Student: The target is a protein kinase domain-containing protein from flowering plants, with this sequence: MHYMAPEARMAAHKLSPKCDVYSFGIVLLEMLTGRTPDNGGINSDGKGLESFVRKAFRQRRPLTEIIDPMLLQEVHAKKQVVRAFHIALNCTELDPEVRPKMRLVSDSLDRI
The starting binder is this nanobody: QVQLQESGGGLVMTGGSLRLSCAVSGRTFDIDFNAWFRQAPGKEREFVSGMLPVLGITYSADSVKDRFTISRDKTKNTVYLQMNSLKPEDTAVYYCAARGFGYTRSPKSASSYYYWGQGTQVTVSS

Modelled complex:
């Protein structure tokens, strides 16, 4: 359930296409960090990979501690990885209305 | 570390237009949402319009959504609010705000923002 959007877990069980955008954002964070959602949750206050990544940025931890080192081998990869983190974190916005639509996410990633 | 400076406010007649500018300087790497808020006399600050700077997606309050447009010029590091079809109810101090990485509160809530400009007055007369 670590890929499930917060609103989908509530008693009202509100499902929407924005729930899929959230799940995609978690997958993208997994790819960017090389961490699984459960592993990130174990290493944080139990809130999962999204919470771990946001906390790390809030604490201004070096990107080398967050990013999968294999992604840092290319000079261009740093800018692309930062841009991809922005997209992933936008996909995991708490408010579903703020999350982008999936087509825009896909198009934006193709242009990275 | 981020500084915001608004400009472009003033007096305008009902039905008129204004464009507000917000010059953004400092460490902009961490900015994940740019927004405009406004505060009318005796009221709390309210969300007007905002955008995700990387994806370029914009959001507007229902009361302004067909009249106001937020945009960003990457080369000038400037955020704009184009305000058309202005009404007396739009009279307020307008504030530019920026949210950094790691904050999870809704970008439509003023409490999500650490960086604020000083504000620019917009007055719409009959």
């Amino acid at each position: 359930m670590h890929y499930m959007a917060p609103e989908a877990r509530m008693a009202a069980h509100k499902l929407s296409p924005k729930c899929d955008v959230y799940s995609f954002g978690i997958v993208l964070l997994e790819m960017l960090t090389g961490r699984t959602p459960d592993n990130g949750g174990i290493n944080s206050d139990g809130k999962g990979l999204e919470s771990f990544v946001r906390k790390a940025f809030r604490q201004r931890r070096p990107l080398t501690e967050i990013i999968d080192p294999m992604l840092l081998q290319e000079v261009h990869a740093k800018k692309q990885v930062v841009r991809a983190f922005h997209i992933a974190l936008n996909c995991t916005e708490l408010d579903p209305e703020v999350r982008p639509k999936m087509r825009l996410v896909s198009d934006s990633l193709d242009r990275i | 570390q981020v500084q915001l400076q608004e400009s472009g406010g003033g007096l305008v007649m009902t039905g008129g237009s204004l464009r507000l500018s917000c010059a953004v300087s400092g460490r902009t790497f961490d900015i994940d949402f740019n927004a405009w808020f406004r505060q009318a006399p005796g009221k709390e600050r309210e969300f007007v319009s905002g955008m995700l700077p990387v994806l370029g997606i914009t959001y507007s309050a229902d009361s302004v959504k067909d009249r106001f447009t937020i945009s960003r010029d990457k080369t000038k590091n400037t955020v704009y609010l184009q305000m058309n079809s202005l009404k007396p109810e739009d009279t307020a101090v307008y504030y530019c705000a920026a949210r950094g990485f790691g904050y999870t509160r809704s970008p439509k809530s003023a409490s999500s923002y650490y960086y604020w400009g000083q504000g620019t007055q917009v007055t719409v007369s009959s």
Where do they meet?

Tutor: On a largely helical face of the target, including Phe57, Arg58, His86, Leu89, Asn90 and Val98, with loop residues such as Arg60, Glu93 and Pro100. Numbering runs sequentially along each chain, without an antibody scheme. All structures and outcomes here are computed, not measured.

Student: With that nanobody as the parent sequence, what does Tyr59 to Asp in CDR2 do?

Tutor: The modelled interaction gets weaker. Tyrosine lies against the target's Val98 and hydrogen-bonds to its backbone. Aspartate is shorter and charged, so it probably does neither, but the variant's placement is too uncertain to tell.

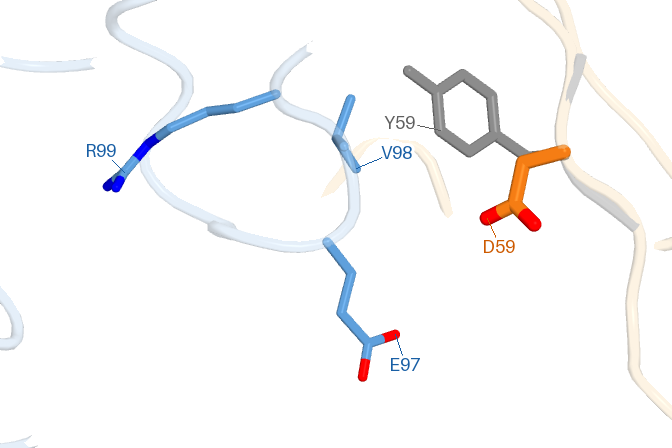
Tyr59 to Asp, overlaid on the parent's pose near target Glu97, Val98 and Arg99, with the old side chain gray, the new orange and target residues blue. These views use one predicted model apiece and draw its polar contacts as dashes; the description keeps to bonds found in a majority of the models.

Student: What about Asp30 to Glu in CDR1 with Tyr103 to Phe in CDR3?

Tutor: Predicted strength stays about level. Glutamate forms a salt bridge with the target's Arg60, which aspartate only grazes. Phenylalanine keeps the contact with target Arg58, and its backbone hydrogen-bonds to target Arg54. These additions bring no net gain, so the parent stays.

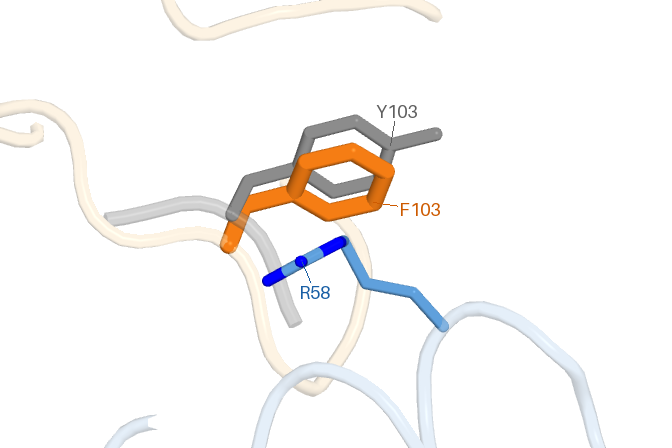
Tyr103 to Phe beside target Arg58.

Student: And Phe101 to Leu, in CDR3?

Tutor: The modelled interaction becomes much stronger. Both side chains meet the target's Phe57, His86 and Leu89, so the partners alone don't explain it. Leucine may fit more comfortably and let the loop settle: binder Tyr103 gains a backbone hydrogen bond to target Arg54. Binder Gln1 also bonds to target Arg60. This becomes the parent sequence.

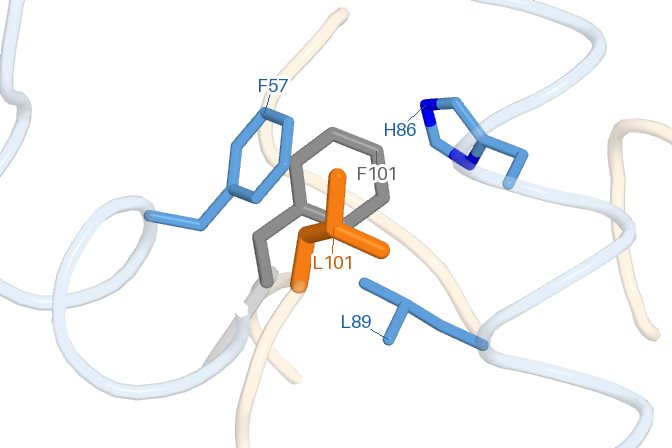
Phe101 to Leu among target Phe57, His86 and Leu89.

Student: How does Asp32 to Asn in CDR1 fare?

Tutor: It weakens the modelled interaction. Aspartate sits near the target's negative Glu93, while neutral asparagine merely brushes His86, Asn90 and Glu93. Removing a likely repulsion ought to help, so the contacts leave this unexplained. Asp32 stays.

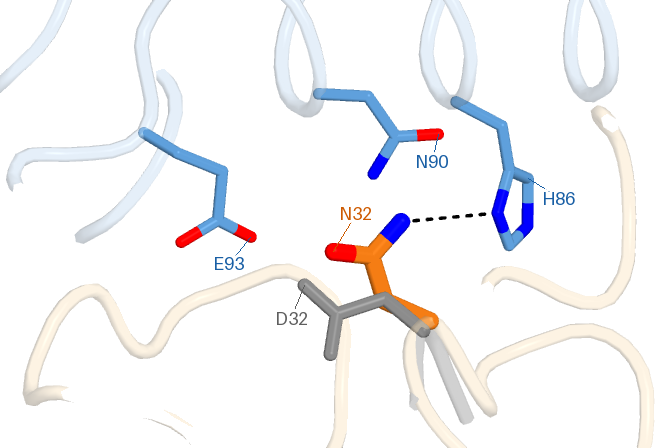
Asp32 to Asn near target His86, Asn90 and Glu93.

Student: Suppose CDR2 takes Val54 to Ala and Leu55 to Gln.

Tutor: Then the modelled interaction is far weaker. In the parent, valine rests on the target's His86, and leucine covers Ile87, Asn90 and Pro100. The variant has no dependable pose. Shrinking one side chain and making the other polar plausibly spoils that nonpolar cover, though their effects can't be separated.

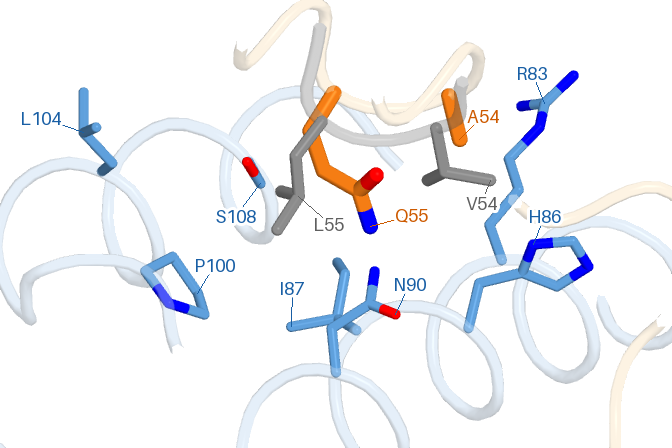
Val54 to Ala and Leu55 to Gln near target His86, Ile87, Asn90 and Pro100.

Student: What happens with Gly102 to Trp in CDR3?

Tutor: Predicted binding gets weaker. Glycine's backbone hydrogen-bonds to the target's Arg58. Tryptophan leans against that arginine, but the bond disappears, as does binder Tyr103's contact with it. A side chain here may disturb how the loop lies.

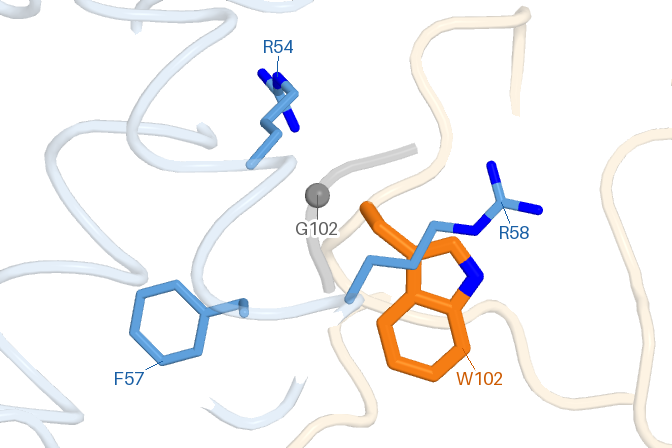
Gly102 to Trp beside target Arg54, Phe57 and Arg58.

Student: And Arg105 to Leu, in the same loop?

Tutor: The modelled interaction is essentially unchanged. Neither residue touches the target consistently. Binder Val54 gains contact with target Ile87, while binder Lys108 loses its salt bridge to target Glu97. The parent keeps arginine.

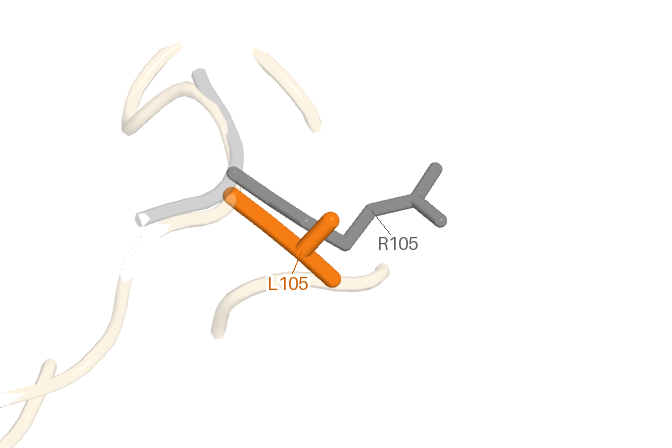
Arg105 to Leu, with no target residue near enough to show.

Student: What does Ile57 to Thr in CDR2 give?

Tutor: A stronger modelled interaction, and a new parent sequence. Isoleucine presses against the target's Pro100 and Leu104, which threonine hardly reaches. However, binder Val54 now meets target Ile87, and binder Leu55 meets Leu104, although Gln1 loses its bond to Arg60. The smaller residue perhaps lets its neighbours sit closer.

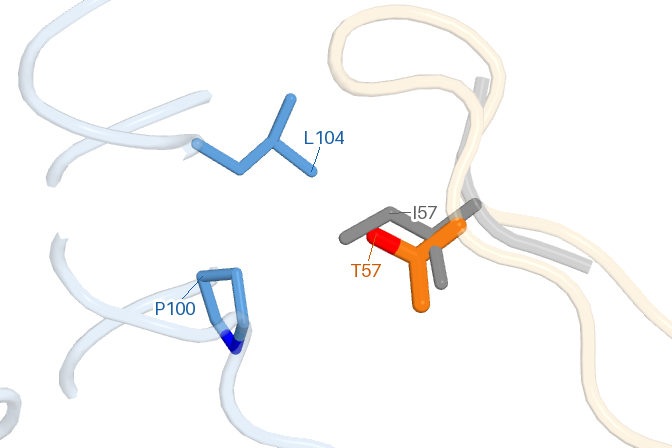
Ile57 to Thr near target Pro100 and Leu104.

Student: How about Leu52 to Asn, also in CDR2?

Tutor: The interaction weakens in the model. Leucine lies against the target's Asn90, whereas asparagine only skims it, and binder Val54 and Leu55 both lose target Ile87. Leucine's nonpolar bulk seems to support the loop's fit, even opposite a polar partner.

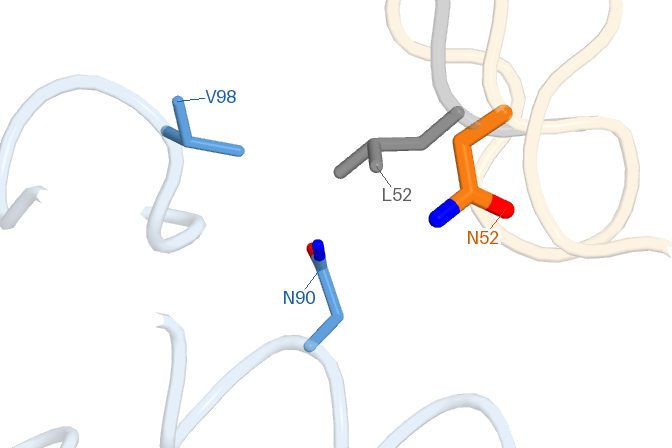
Leu52 to Asn near target Asn90 and Val98.

Student: What comes of Asp30 to Tyr together with Gly100 to Leu in CDR3?

Tutor: Together they strengthen the modelled interaction, and both enter the parent sequence. Where aspartate grazes the target's Arg60, tyrosine lays its ring against Phe57 and Val82. Binder Phe29 also gains contact with target Lys79. Position 100 has no lasting contact either way, but leucine could shape the loop, so neither replacement gets sole credit.

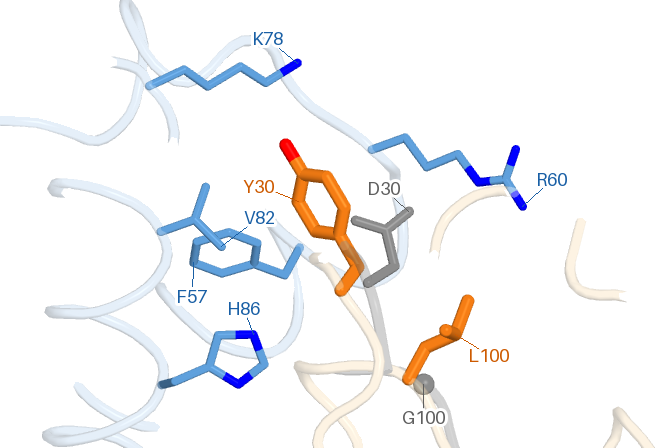
Asp30 to Tyr and Gly100 to Leu, with target Phe57, Arg60 and Val82.

Student: And Tyr30 to Arg combined with Asp32 to Asn?

Tutor: Predicted binding is weaker. Arginine hydrogen-bonds to the backbone of target Phe57, but gives up the ring's packing against Phe57 and Val82 and brings positive charge near Arg60. Asn32 again makes only glancing contacts. Since it was unfavorable alone earlier, arginine may not be solely responsible.

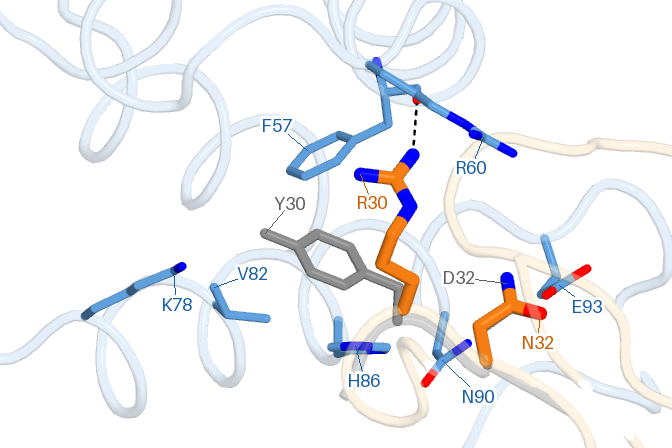
Tyr30 to Arg and Asp32 to Asn near target Phe57, Arg60, Val82 and Glu93.

Student: What is the effect of Leu101 to Asp?

Tutor: The modelled interaction weakens sharply. Aspartate still touches the target's Phe57 and His86, and adds a salt bridge to Arg60 and a hydrogen bond to His86. But it loses Leu89, and binder Phe29 loses its backbone bond to His86. Putting a charge in this largely nonpolar spot probably costs more than the new bonds repay.

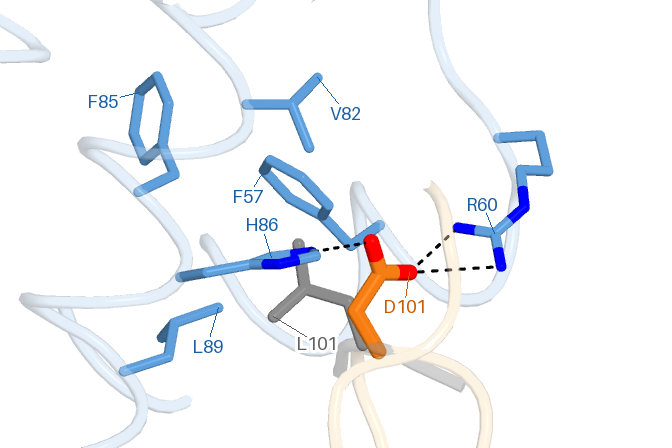
Leu101 to Asp among target Phe57, Arg60, His86 and Leu89.

Student: And Gly102 to Thr?

Tutor: That makes the modelled interaction much weaker. No reliable pose emerges, so the fate of the backbone bond to target Arg58 is unknown. The loop may need glycine's conformational freedom.

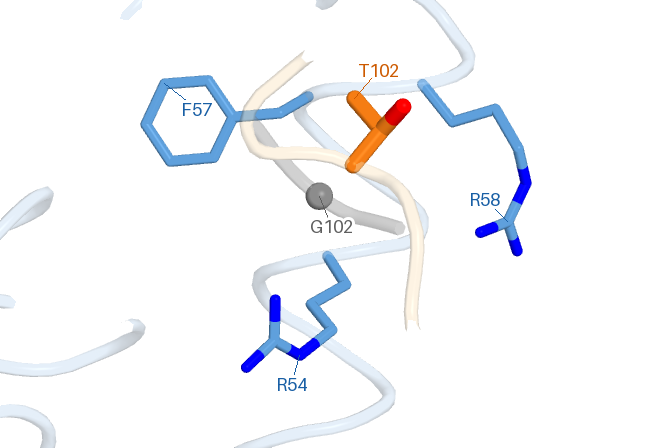
Gly102 to Thr beside target Arg54, Phe57 and Arg58.

Student: What about Gly102 to Ser?

Tutor: Again, predicted binding is far weaker. Serine keeps the backbone bond and touches the target's Phe57 and Arg58, yet binder Tyr103 loses Arg58, as it does with tryptophan at 102. So the bond alone isn't enough, and even a small side chain appears to shift the loop.

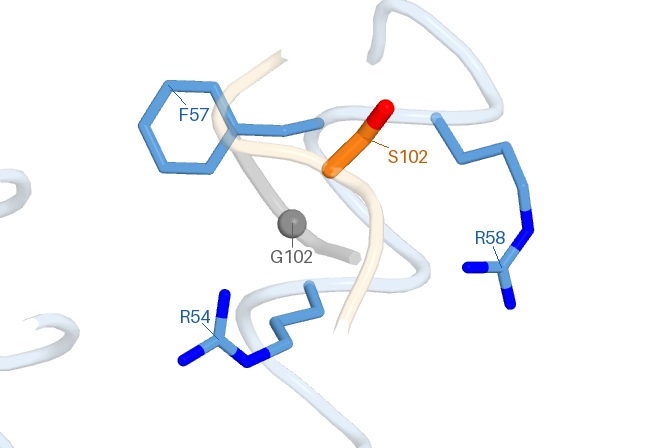
Gly102 to Ser beside target Arg54, Phe57 and Arg58.

Student: How do Leu55 to Val and Gly102 to Ala do together?

Tutor: The modelled interaction loses a great deal of strength. The shorter valine keeps the target's Pro100 and Leu104 but no longer reaches Ile87 or Asn90. Alanine, like serine, retains the backbone bond and touches target Phe57 and Arg58. Either replacement could be responsible, or both.

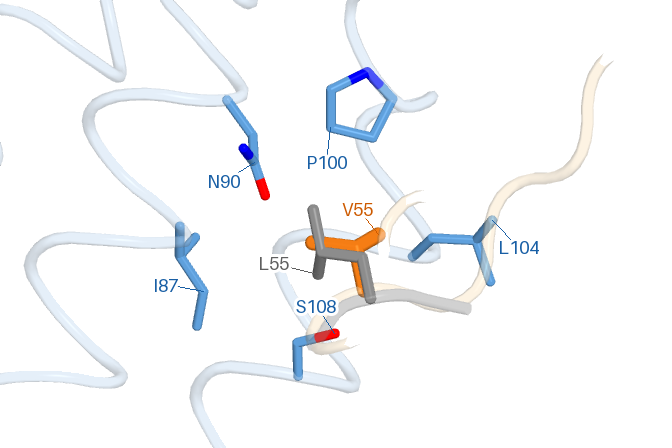
Leu55 to Val near target Ile87, Asn90, Pro100 and Leu104.

Student: And Tyr115 to Trp in CDR3?

Tutor: The modelled interaction gets weaker. Tyrosine has no consistent target contact, and tryptophan just brushes the target's Arg60. Binder Tyr114 now touches and hydrogen-bonds to Arg60, while binder Arg27 loses it. Why that exchange is unfavorable is unclear.

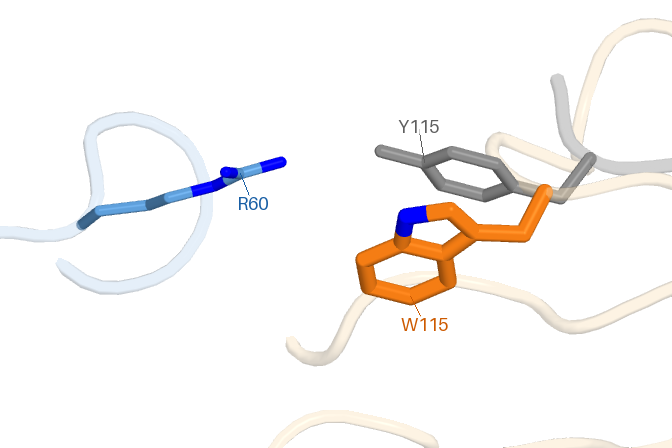
Tyr115 to Trp near target Arg60.

Student: Which design comes out best overall?

Tutor: The one carrying Asp30 to Tyr, Ile57 to Thr, Gly100 to Leu and Phe101 to Leu. Its interface is confidently modelled, and its predicted interaction is far stronger than the starting nanobody's. Its sequence is: QVQLQESGGGLVMTGGSLRLSCAVSGRTFYIDFNAWFRQAPGKEREFVSGMLPVLGTTYSADSVKDRFTISRDKTKNTVYLQMNSLKPEDTAVYYCAARLLGYTRSPKSASSYYYWGQGTQVTVSS

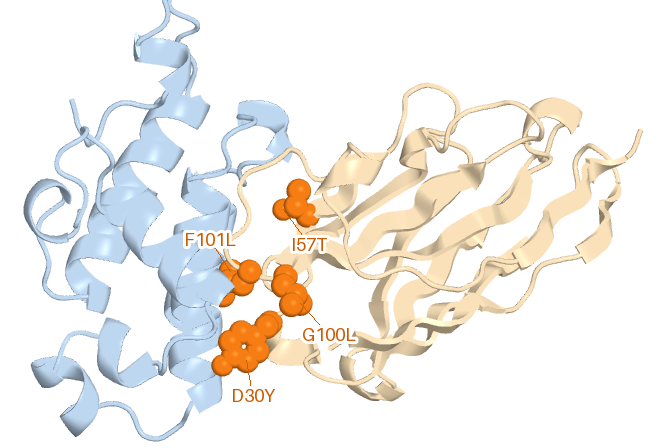
The final complex, with the target pale blue, the binder pale orange and side chains differing from the start as orange spheres.

Student: So what does this target want from a binder?

Tutor: The predictions favor well-fitted nonpolar side chains on two patches. At one, binder Leu101 meets the target's Phe57, His86 and Leu89, with Tyr30 alongside on Phe57 and Val82. At the other, binder Leu52, Val54 and Leu55 cover the target's Ile87, Asn90, Pro100 and Leu104, with the smaller threonine preferred to isoleucine at 57. They also favor Tyr59 against target Val98, glycine at 102 beside target Arg58, and keeping Asp32. Binder Arg99 and Lys108 supply salt bridges to target Glu93 and Glu97.

They disfavor a side chain at 102, aspartate at 59 or 101, tryptophan at 115, and shorter or polar substitutes among 52, 54 and 55. Added salt bridges to target Arg60 come with no predicted gain, so nonpolar fit looks the better priority.